Engineering a nanobody against PqqD

The starting design is a nanobody that sits against strands and loops of coenzyme PQQ synthesis protein D (PqqD) from Bacteroidota. All structures and binding outcomes here are predictions, with no measurements behind them.

Target sequence: MKLTQGTLDKLSDILGQSDYIVRYERGNFQSGWCLLESKKVVVLNKYLDLEGKINTLLDLIPQVSIDIDKLTHESQLLYDDIIKKANLIDPA

Starting nanobody: QVQLQESGGGLVQAGGSLRLSCAVSGITVDDNPMYWYRQAPGKQRELVAIIFSDGDTLYADSAKGRFTISRDNTKNTVYLQMDNLKPEDTAVYYCNAPYGSGQYWGQGTQVTVSS

Computed backbone of the complex, before any changes:
């Protein structure tokens, strides 16, 4: 997977299409996600570089609930690839 | 070095109000997202409100319209104003901040709402 802004945008689209609220925040913390009852929130550290942001989303997307029926075809293909890679090469 | 200390809990009748405070050291409250959680006996801890570094806020549906998260940057303190309290709001309320590789919590403050 190329480490480009375009890649980051496509990964972000997967979350946005599942109604995640994505926030980039200042501070010194690990990026993560939380549930606010019905609201789904991803909080990313804004100081991560492009590679850090992409890797964070690649790690996070398999851990969160994604509404596959709402994904565009392009997003669904990317999502399937992410899940396949997470299952095959998920080192501890 | 990071410390969070909640206060302002107590016993209140249904329909009443309380203002919780979270005194923070080691983190600047307007340069990090800050969170309020609660935990009722026998239940999982749940998130009730977020205040983001830019001052924007989000609330759980059960709290929306009744609870207001805010901060005072000069006192480095986060607040939770709770209005129109209901017995189901009875819980220990925790202030929370993720920082570094960890999560930091206060000791909690008990809120008990009687009918």
């Amino acid at each position: 997977m190329k480490l480009t802004q375009g890649t980051l945008d496509k990964l972000s689209d997967i979350l946005g299409q599942s109604d995640y609220i994505v926030r980039y925040e200042r501070g010194n913390f690990q990026s993560g996600w939380c549930l606010l009852e019905s609201k789904k929130v991803v909080v990313l550290n804004k100081y991560l570089d492009l590679e850090g942001k992409i890797n964070t989303l690649l790690d996070l997307i398999p851990q969160v609930s994604i509404d596959i029926d709402k994904l565009t075809h392009e997003s669904q293909l990317l999502y399937d690839d992410i899940i396949k890679k997470a299952n095959l090469i998920d080192p501890a | 070095q990071v410390q969070l200390q909640e206060s302002g809990g107590g016993l209140v009748q249904a329909g009443g109000s309380l203002r919780l405070s979270c005194a923070v050291s080691g983190i600047t409250v307007d340069d990090n997202p800050m969170y309020w959680y609660r935990q009722a006996p026998g239940k999982q801890r749940e998130l009730v409100a977020i205040i983001f570094s830019d001052g924007d806020t989000l609330y759980a549906d059960s709290a929306k319209g009744r609870f207001t998260i805010s901060r005072d940057n000069t006192k480095n303190t986060v607040y939770l104003q709770m209005d129109n309290l209901k017995p189901e709001d009875t819980a220990v309320y925790y202030c929370n901040a993720p920082y570094g590789s960890g999560q930091y919590w206060g000791q909690g403050t008990q809120v008990t709402v009687s009918s």

Residues are numbered sequentially along each chain, not by an antibody scheme. In CDR1, Asp31 forms a salt bridge with target Arg26, and Pro33 rests on target Phe29. In CDR2, Phe52 lies against target Arg23 and Glu25, Asp54 and Asp56 both pair with that arginine, and Leu58 covers target Ile21 and Val41. CDR3 meets the target loop from Asn28 to Gln30, while the framework meets the target between Cys34 and Lys39.

The first variant has glycine in place of Ser53 and asparagine in place of Gly100, and its affinity is estimated to be higher than the starting design's. Gly53 keeps a backbone hydrogen bond to target Glu25 but gives up serine's other contacts. Asn100 retains the backbone bonds to target Asn28 and Gln30. These contacts do not explain the gain. Both mutations are kept, making this the current lead.

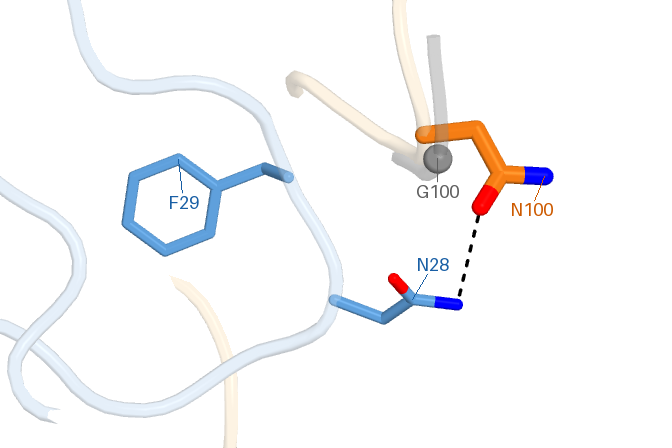
Asparagine in place of Gly100 near target Asn28 and Phe29, with old side chains gray, new ones orange and target residues blue. Dashes in these pictures mark polar contacts in a single prediction; some don't hold up in repeat predictions, and the text doesn't count them.

Glutamine in place of Asp54, with asparagine in place of Leu58, is expected to lower affinity greatly. No reliable binding arrangement emerges. Removing a charge that pairs with target Arg23 and putting a polar group against target Ile21 and Val41 could both contribute. The lead stands.

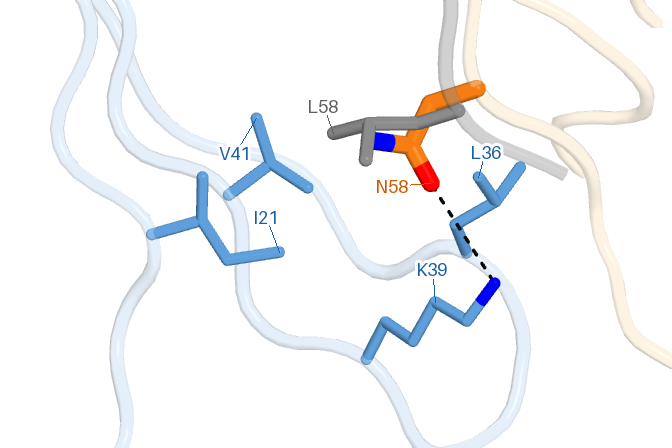
Asparagine in place of Leu58, near target Ile21, Leu36, Lys39 and Val41.

Prediction places the variant with serine in place of Gly53 and glutamate in place of Asp56 below the current lead. Serine regains its side-chain hydrogen bond to target Glu25, and glutamate preserves the salt bridge to target Arg23. No lost contact accounts for the decline, though the longer acid may be costlier to hold still. Neither mutation is kept.

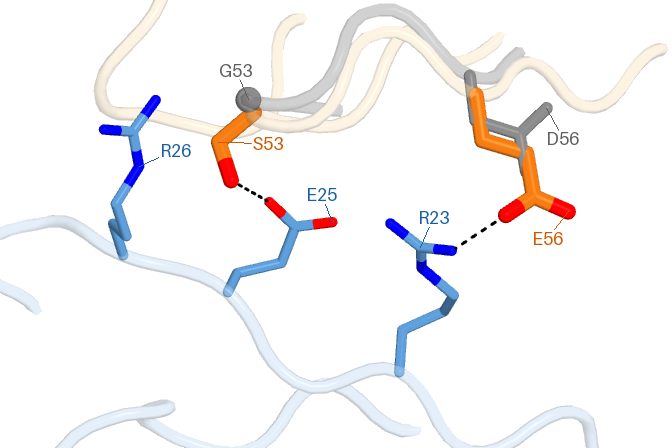
Serine in place of Gly53 and glutamate in place of Asp56, near target Arg23, Glu25 and Arg26.

With arginine in place of Asn32 and isoleucine in place of Leu58, estimated affinity is lower than the lead's. Position 32 still only grazes the target. Isoleucine, which branches closer to the backbone, keeps target Ile21 but trades Val41 for Leu36 and Lys39. Binder Ile50 gains contact with target Leu36, but binder Asp31 loses its salt bridge to target Arg26, a plausible cost. The pair is dropped.

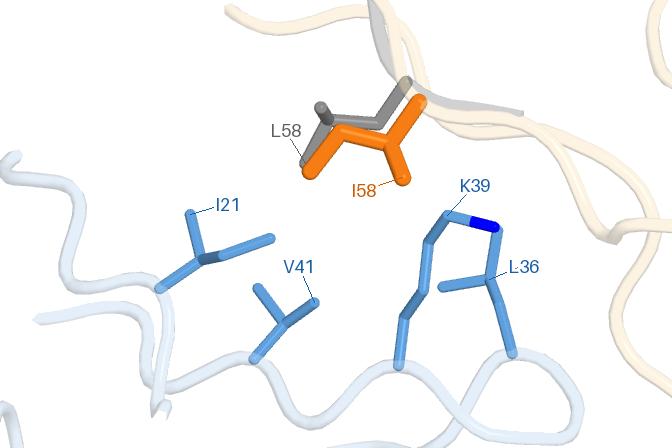
Isoleucine in place of Leu58, near target Ile21, Leu36, Lys39 and Val41.

Tyrosine in place of Ile50, with asparagine in place of Gly53, is expected to weaken binding sharply. The lead's Ile50 touches target Val41, and its Gly53 lies close enough to bond to target Glu25. The variant cannot be placed with confidence, perhaps because larger side chains crowd this surface, and it is set aside.

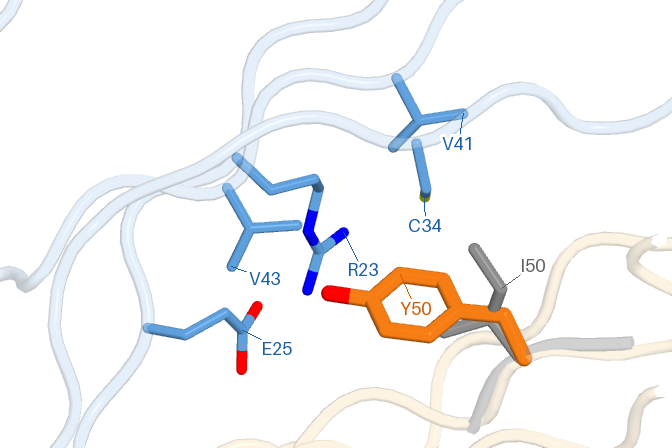
Tyrosine in place of Ile50, laid onto the lead's pose near target Arg23, Glu25, Cys34, Val41 and Val43.

Modelling ranks threonine in place of Asn32, with glycine in place of Tyr99, above the current lead. Thr32 remains peripheral. Position 99 exchanges tyrosine's contact with target Asn28 for a backbone hydrogen bond to target Gln30. Binder Asn100 loses its backbone-to-backbone bonds, but now nestles against target Asn28 and Phe29 and bonds to the backbone of Gln30. Glycine's flexibility may let CDR3 settle more closely, although its effect is not isolated. Both mutations enter the lead.

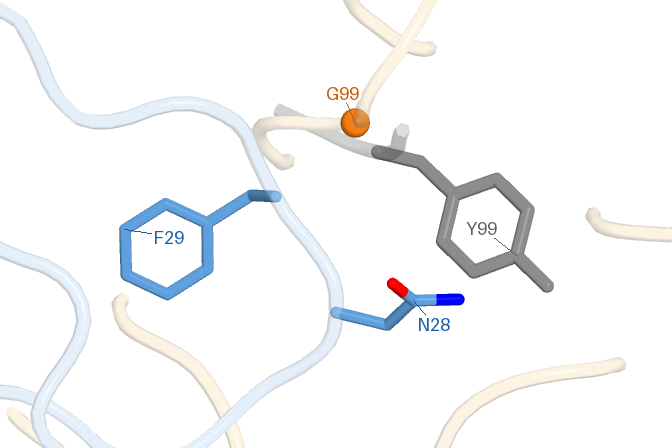
Glycine in place of Tyr99, near target Asn28 and Phe29.

A variant with isoleucine in place of Pro98 and tyrosine in place of Asn100 has a far lower estimated affinity than the new lead. Proline rests on target Phe29, whereas isoleucine only brushes it. Tyr100 still engages target Asn28 but lacks asparagine's contacts with Phe29 and Gln30. CDR3's hold appears to loosen, and the lead is unchanged.

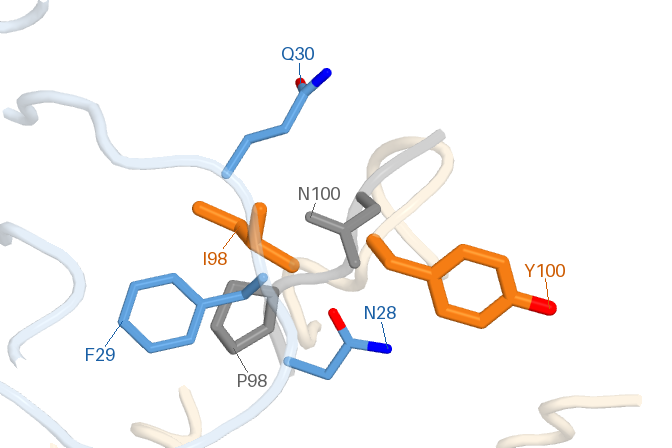
Isoleucine in place of Pro98 and tyrosine in place of Asn100, near target Asn28, Phe29 and Gln30.

Tyrosine in place of both Phe52 and Asp56 is expected to reduce affinity severely. Both original residues contact target Arg23, so an added hydroxyl and a second ring may overcrowd it. The modelled complex is too uncertain to confirm this, and neither mutation is retained.

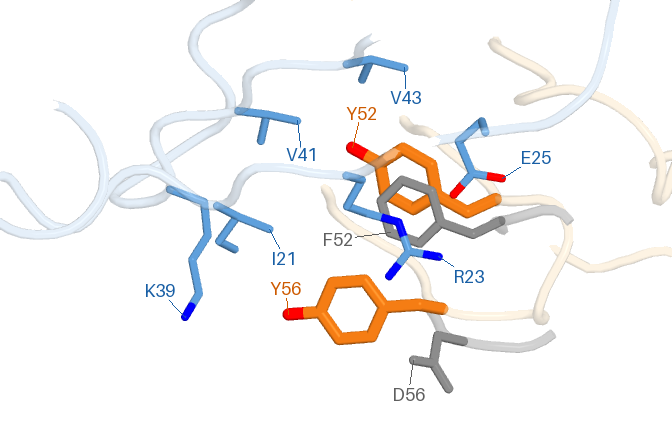
Tyrosine in place of Phe52 and Asp56, with target residues including Ile21, Arg23 and Glu25.

Computation puts isoleucine in place of Leu58, with aspartate in place of Gly99, far below the lead. Ile58 again reaches target Leu36 and Lys39. Asp99 makes no steady contact where glycine bonds to target Gln30, and binder Asn100 loses a hydrogen bond to target Asn28. This suggests that the loop's fit relies on glycine, though isoleucine may share the blame. Both are discarded.

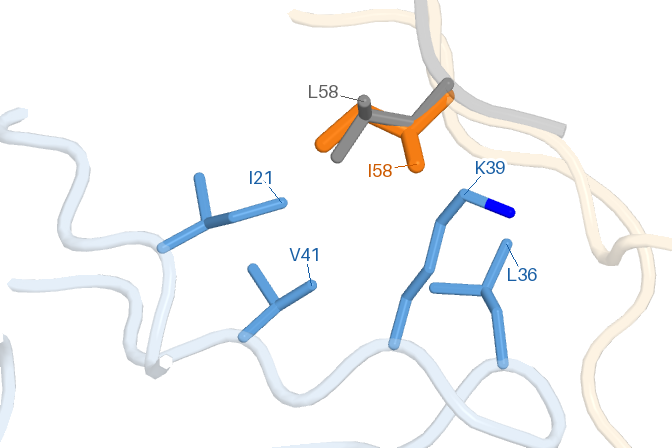
Isoleucine in place of Leu58, beside target Ile21, Leu36, Lys39 and Val41.

With methionine in place of Phe52 and threonine in place of Tyr59, affinity is estimated to be much lower. No dependable pose is found. Flexible methionine may poorly replace the flat ring against target Arg23 and Glu25, and threonine could disturb the backbone that bonds to target Lys39. The lead stays.

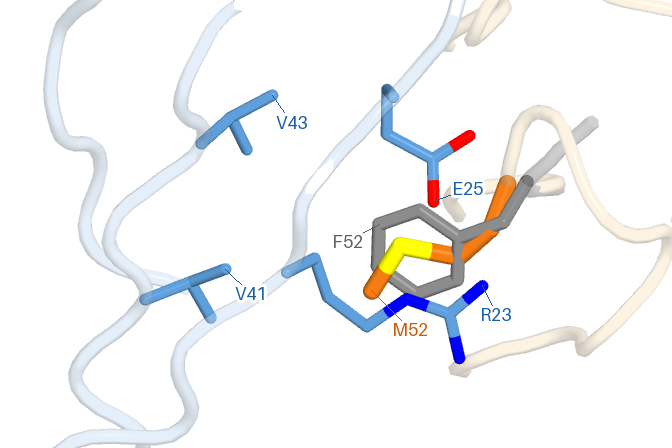
Methionine in place of Phe52, laid onto the lead's pose near target Arg23, Glu25, Val41 and Val43.

Asparagine in place of Asp56, with lysine in place of Asn100, is expected to lower affinity. The salt bridge from position 56 to target Arg23 fades to a glancing contact. Lys100 leans on target Asn28 but makes neither of asparagine's hydrogen bonds. Either loss could matter, and the pair is not adopted.

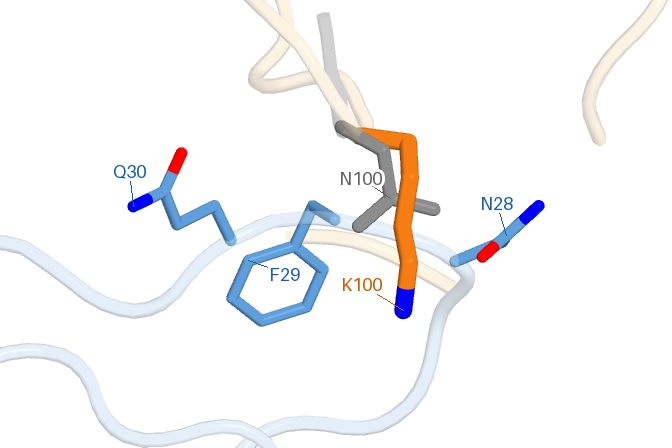
Lysine in place of Asn100, near target Asn28, Phe29 and Gln30.

Prediction ranks asparagine in place of Thr32, with glutamate in place of Asp56, below the current lead, which is retained. Position 32 skims the target either way, and the salt bridge to target Arg23 survives. The contacts offer no clear reason, although both variants carrying Glu56 have now fallen short.

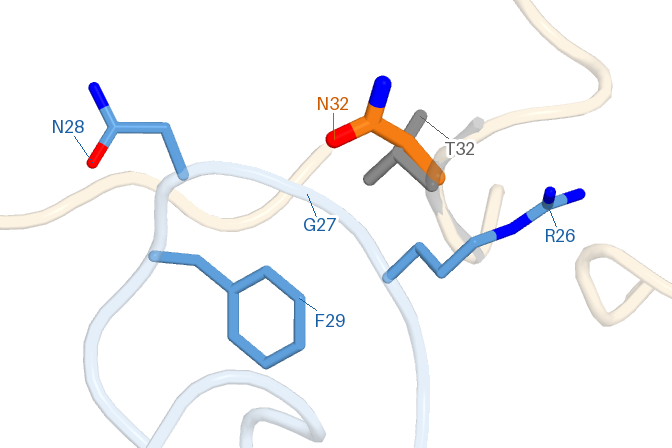
Asparagine in place of Thr32, near target Arg26, Gly27, Asn28 and Phe29.

For threonine in place of Asp56 and valine in place of Leu58, estimated affinity is far below the lead's. Thr56 scarcely reaches target Arg23, and the shorter Val58 leaves target Ile21 for Lys39. Binder Asp54 now approaches the like charge of target Glu25, while binder Asn100 loses its hydrogen bonds. The disturbance seems to spread across the interface, and the variant is dropped.

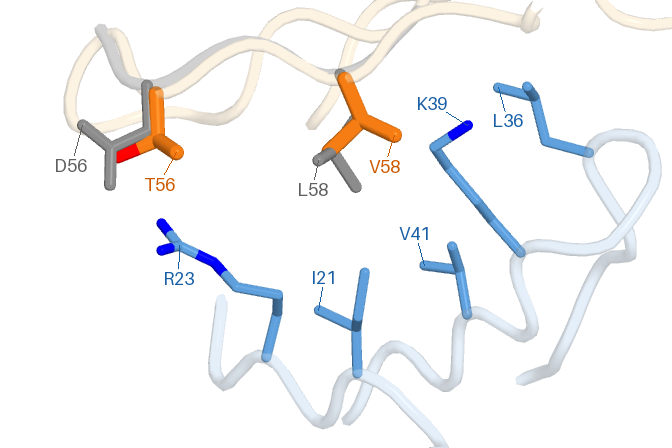
Threonine in place of Asp56 and valine in place of Leu58, with target residues including Ile21, Arg23 and Lys39.

Serine in place of Asp56, with lysine in place of Pro98, is expected to raise affinity. Ser56 replaces the salt bridge to target Arg23 with a hydrogen bond, which may suffice because binder Asp54 still supplies the opposite charge. Lys98 maintains contact with target Phe29, plausibly through its hydrocarbon stem. Neither mutation can be credited alone, and both join the lead.

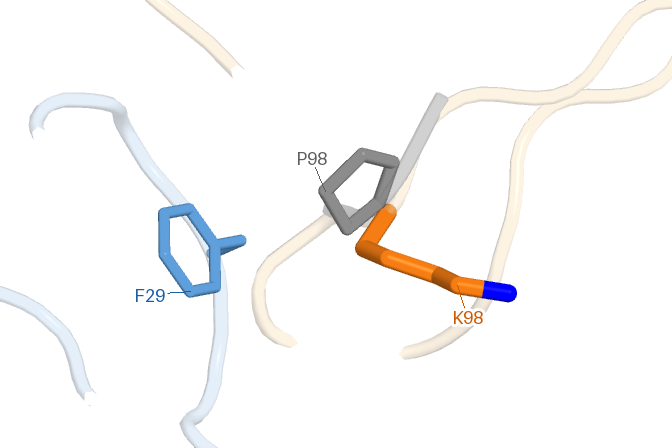
Lysine in place of Pro98, near target Phe29.

Modelling places isoleucine in place of Phe52, with leucine in place of Asn100, far below this lead. The binding arrangement becomes uncertain. Isoleucine removes the ring beside target Arg23, and leucine's side chain cannot hydrogen-bond to target Asn28 or Gln30, so nonpolar bulk alone is probably insufficient. Neither is kept.

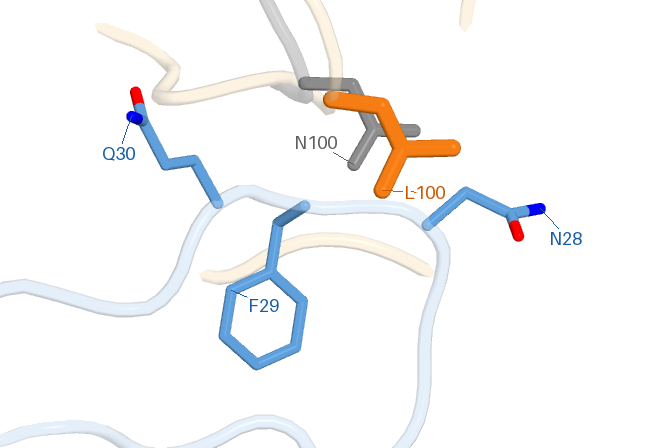
Leucine in place of Asn100, near target Asn28, Phe29 and Gln30.

With glutamate in place of Asp31 and arginine in place of Pro33, affinity is estimated to fall steeply. In the lead, Asp31 holds target Arg26 and Gly27, and Pro33 fits against target Glu25 and Phe29. The variant yields no trustworthy pose, perhaps because longer side chains and the loss of proline's rigidity unsettle CDR1. It is set aside.

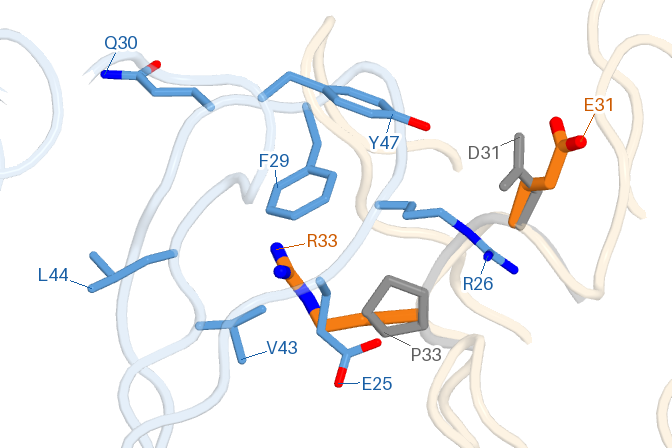
Glutamate in place of Asp31 and arginine in place of Pro33, laid onto the lead's pose near target residues including Glu25, Arg26 and Phe29.

The best design overall carries Thr32, Gly53, Ser56, Lys98, Gly99 and Asn100. Its modelled interface is confident, and it is predicted to bind far better than the starting nanobody.

Final sequence: QVQLQESGGGLVQAGGSLRLSCAVSGITVDDTPMYWYRQAPGKQRELVAIIFGDGSTLYADSAKGRFTISRDNTKNTVYLQMDNLKPEDTAVYYCNAKGNSGQYWGQGTQVTVSS

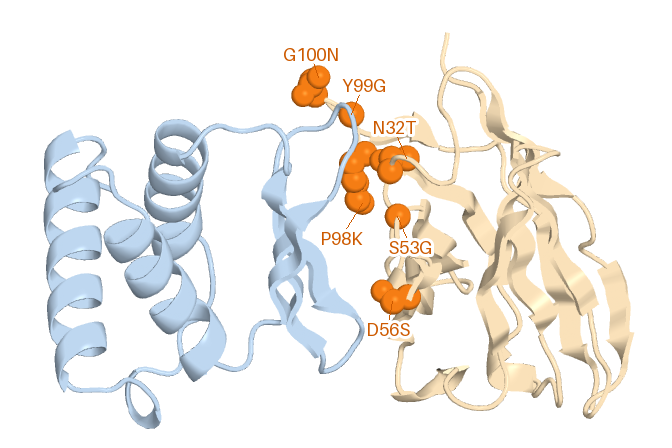
The final complex, with the target pale blue, the binder pale orange and side chains that differ from the start as orange spheres.

Because the mutations come in pairs, preferences at single positions remain inferences. Along the target's strands, the predictions favor a binder with phenylalanine at 52 and aspartate at 54 against target Arg23, glycine at 53 beside target Glu25, and leucine at 58 on target Ile21. Position 56 suits a short polar side chain that still bonds to the arginine, either serine or aspartate.

Along the target's loop, they favor binder Asp31 paired with target Arg26, and binder Pro33 and a lysine or proline at 98 against target Phe29. Glycine at 99 and asparagine at 100 supply the hydrogen bonds to target Gln30 and Asn28. The predictions argue against added bulk at binder positions 33, 50 and 53, a longer acid at 31 or 56, branching near the backbone at 58, and replacements that give up the plain ring at 52 or the amide at 100.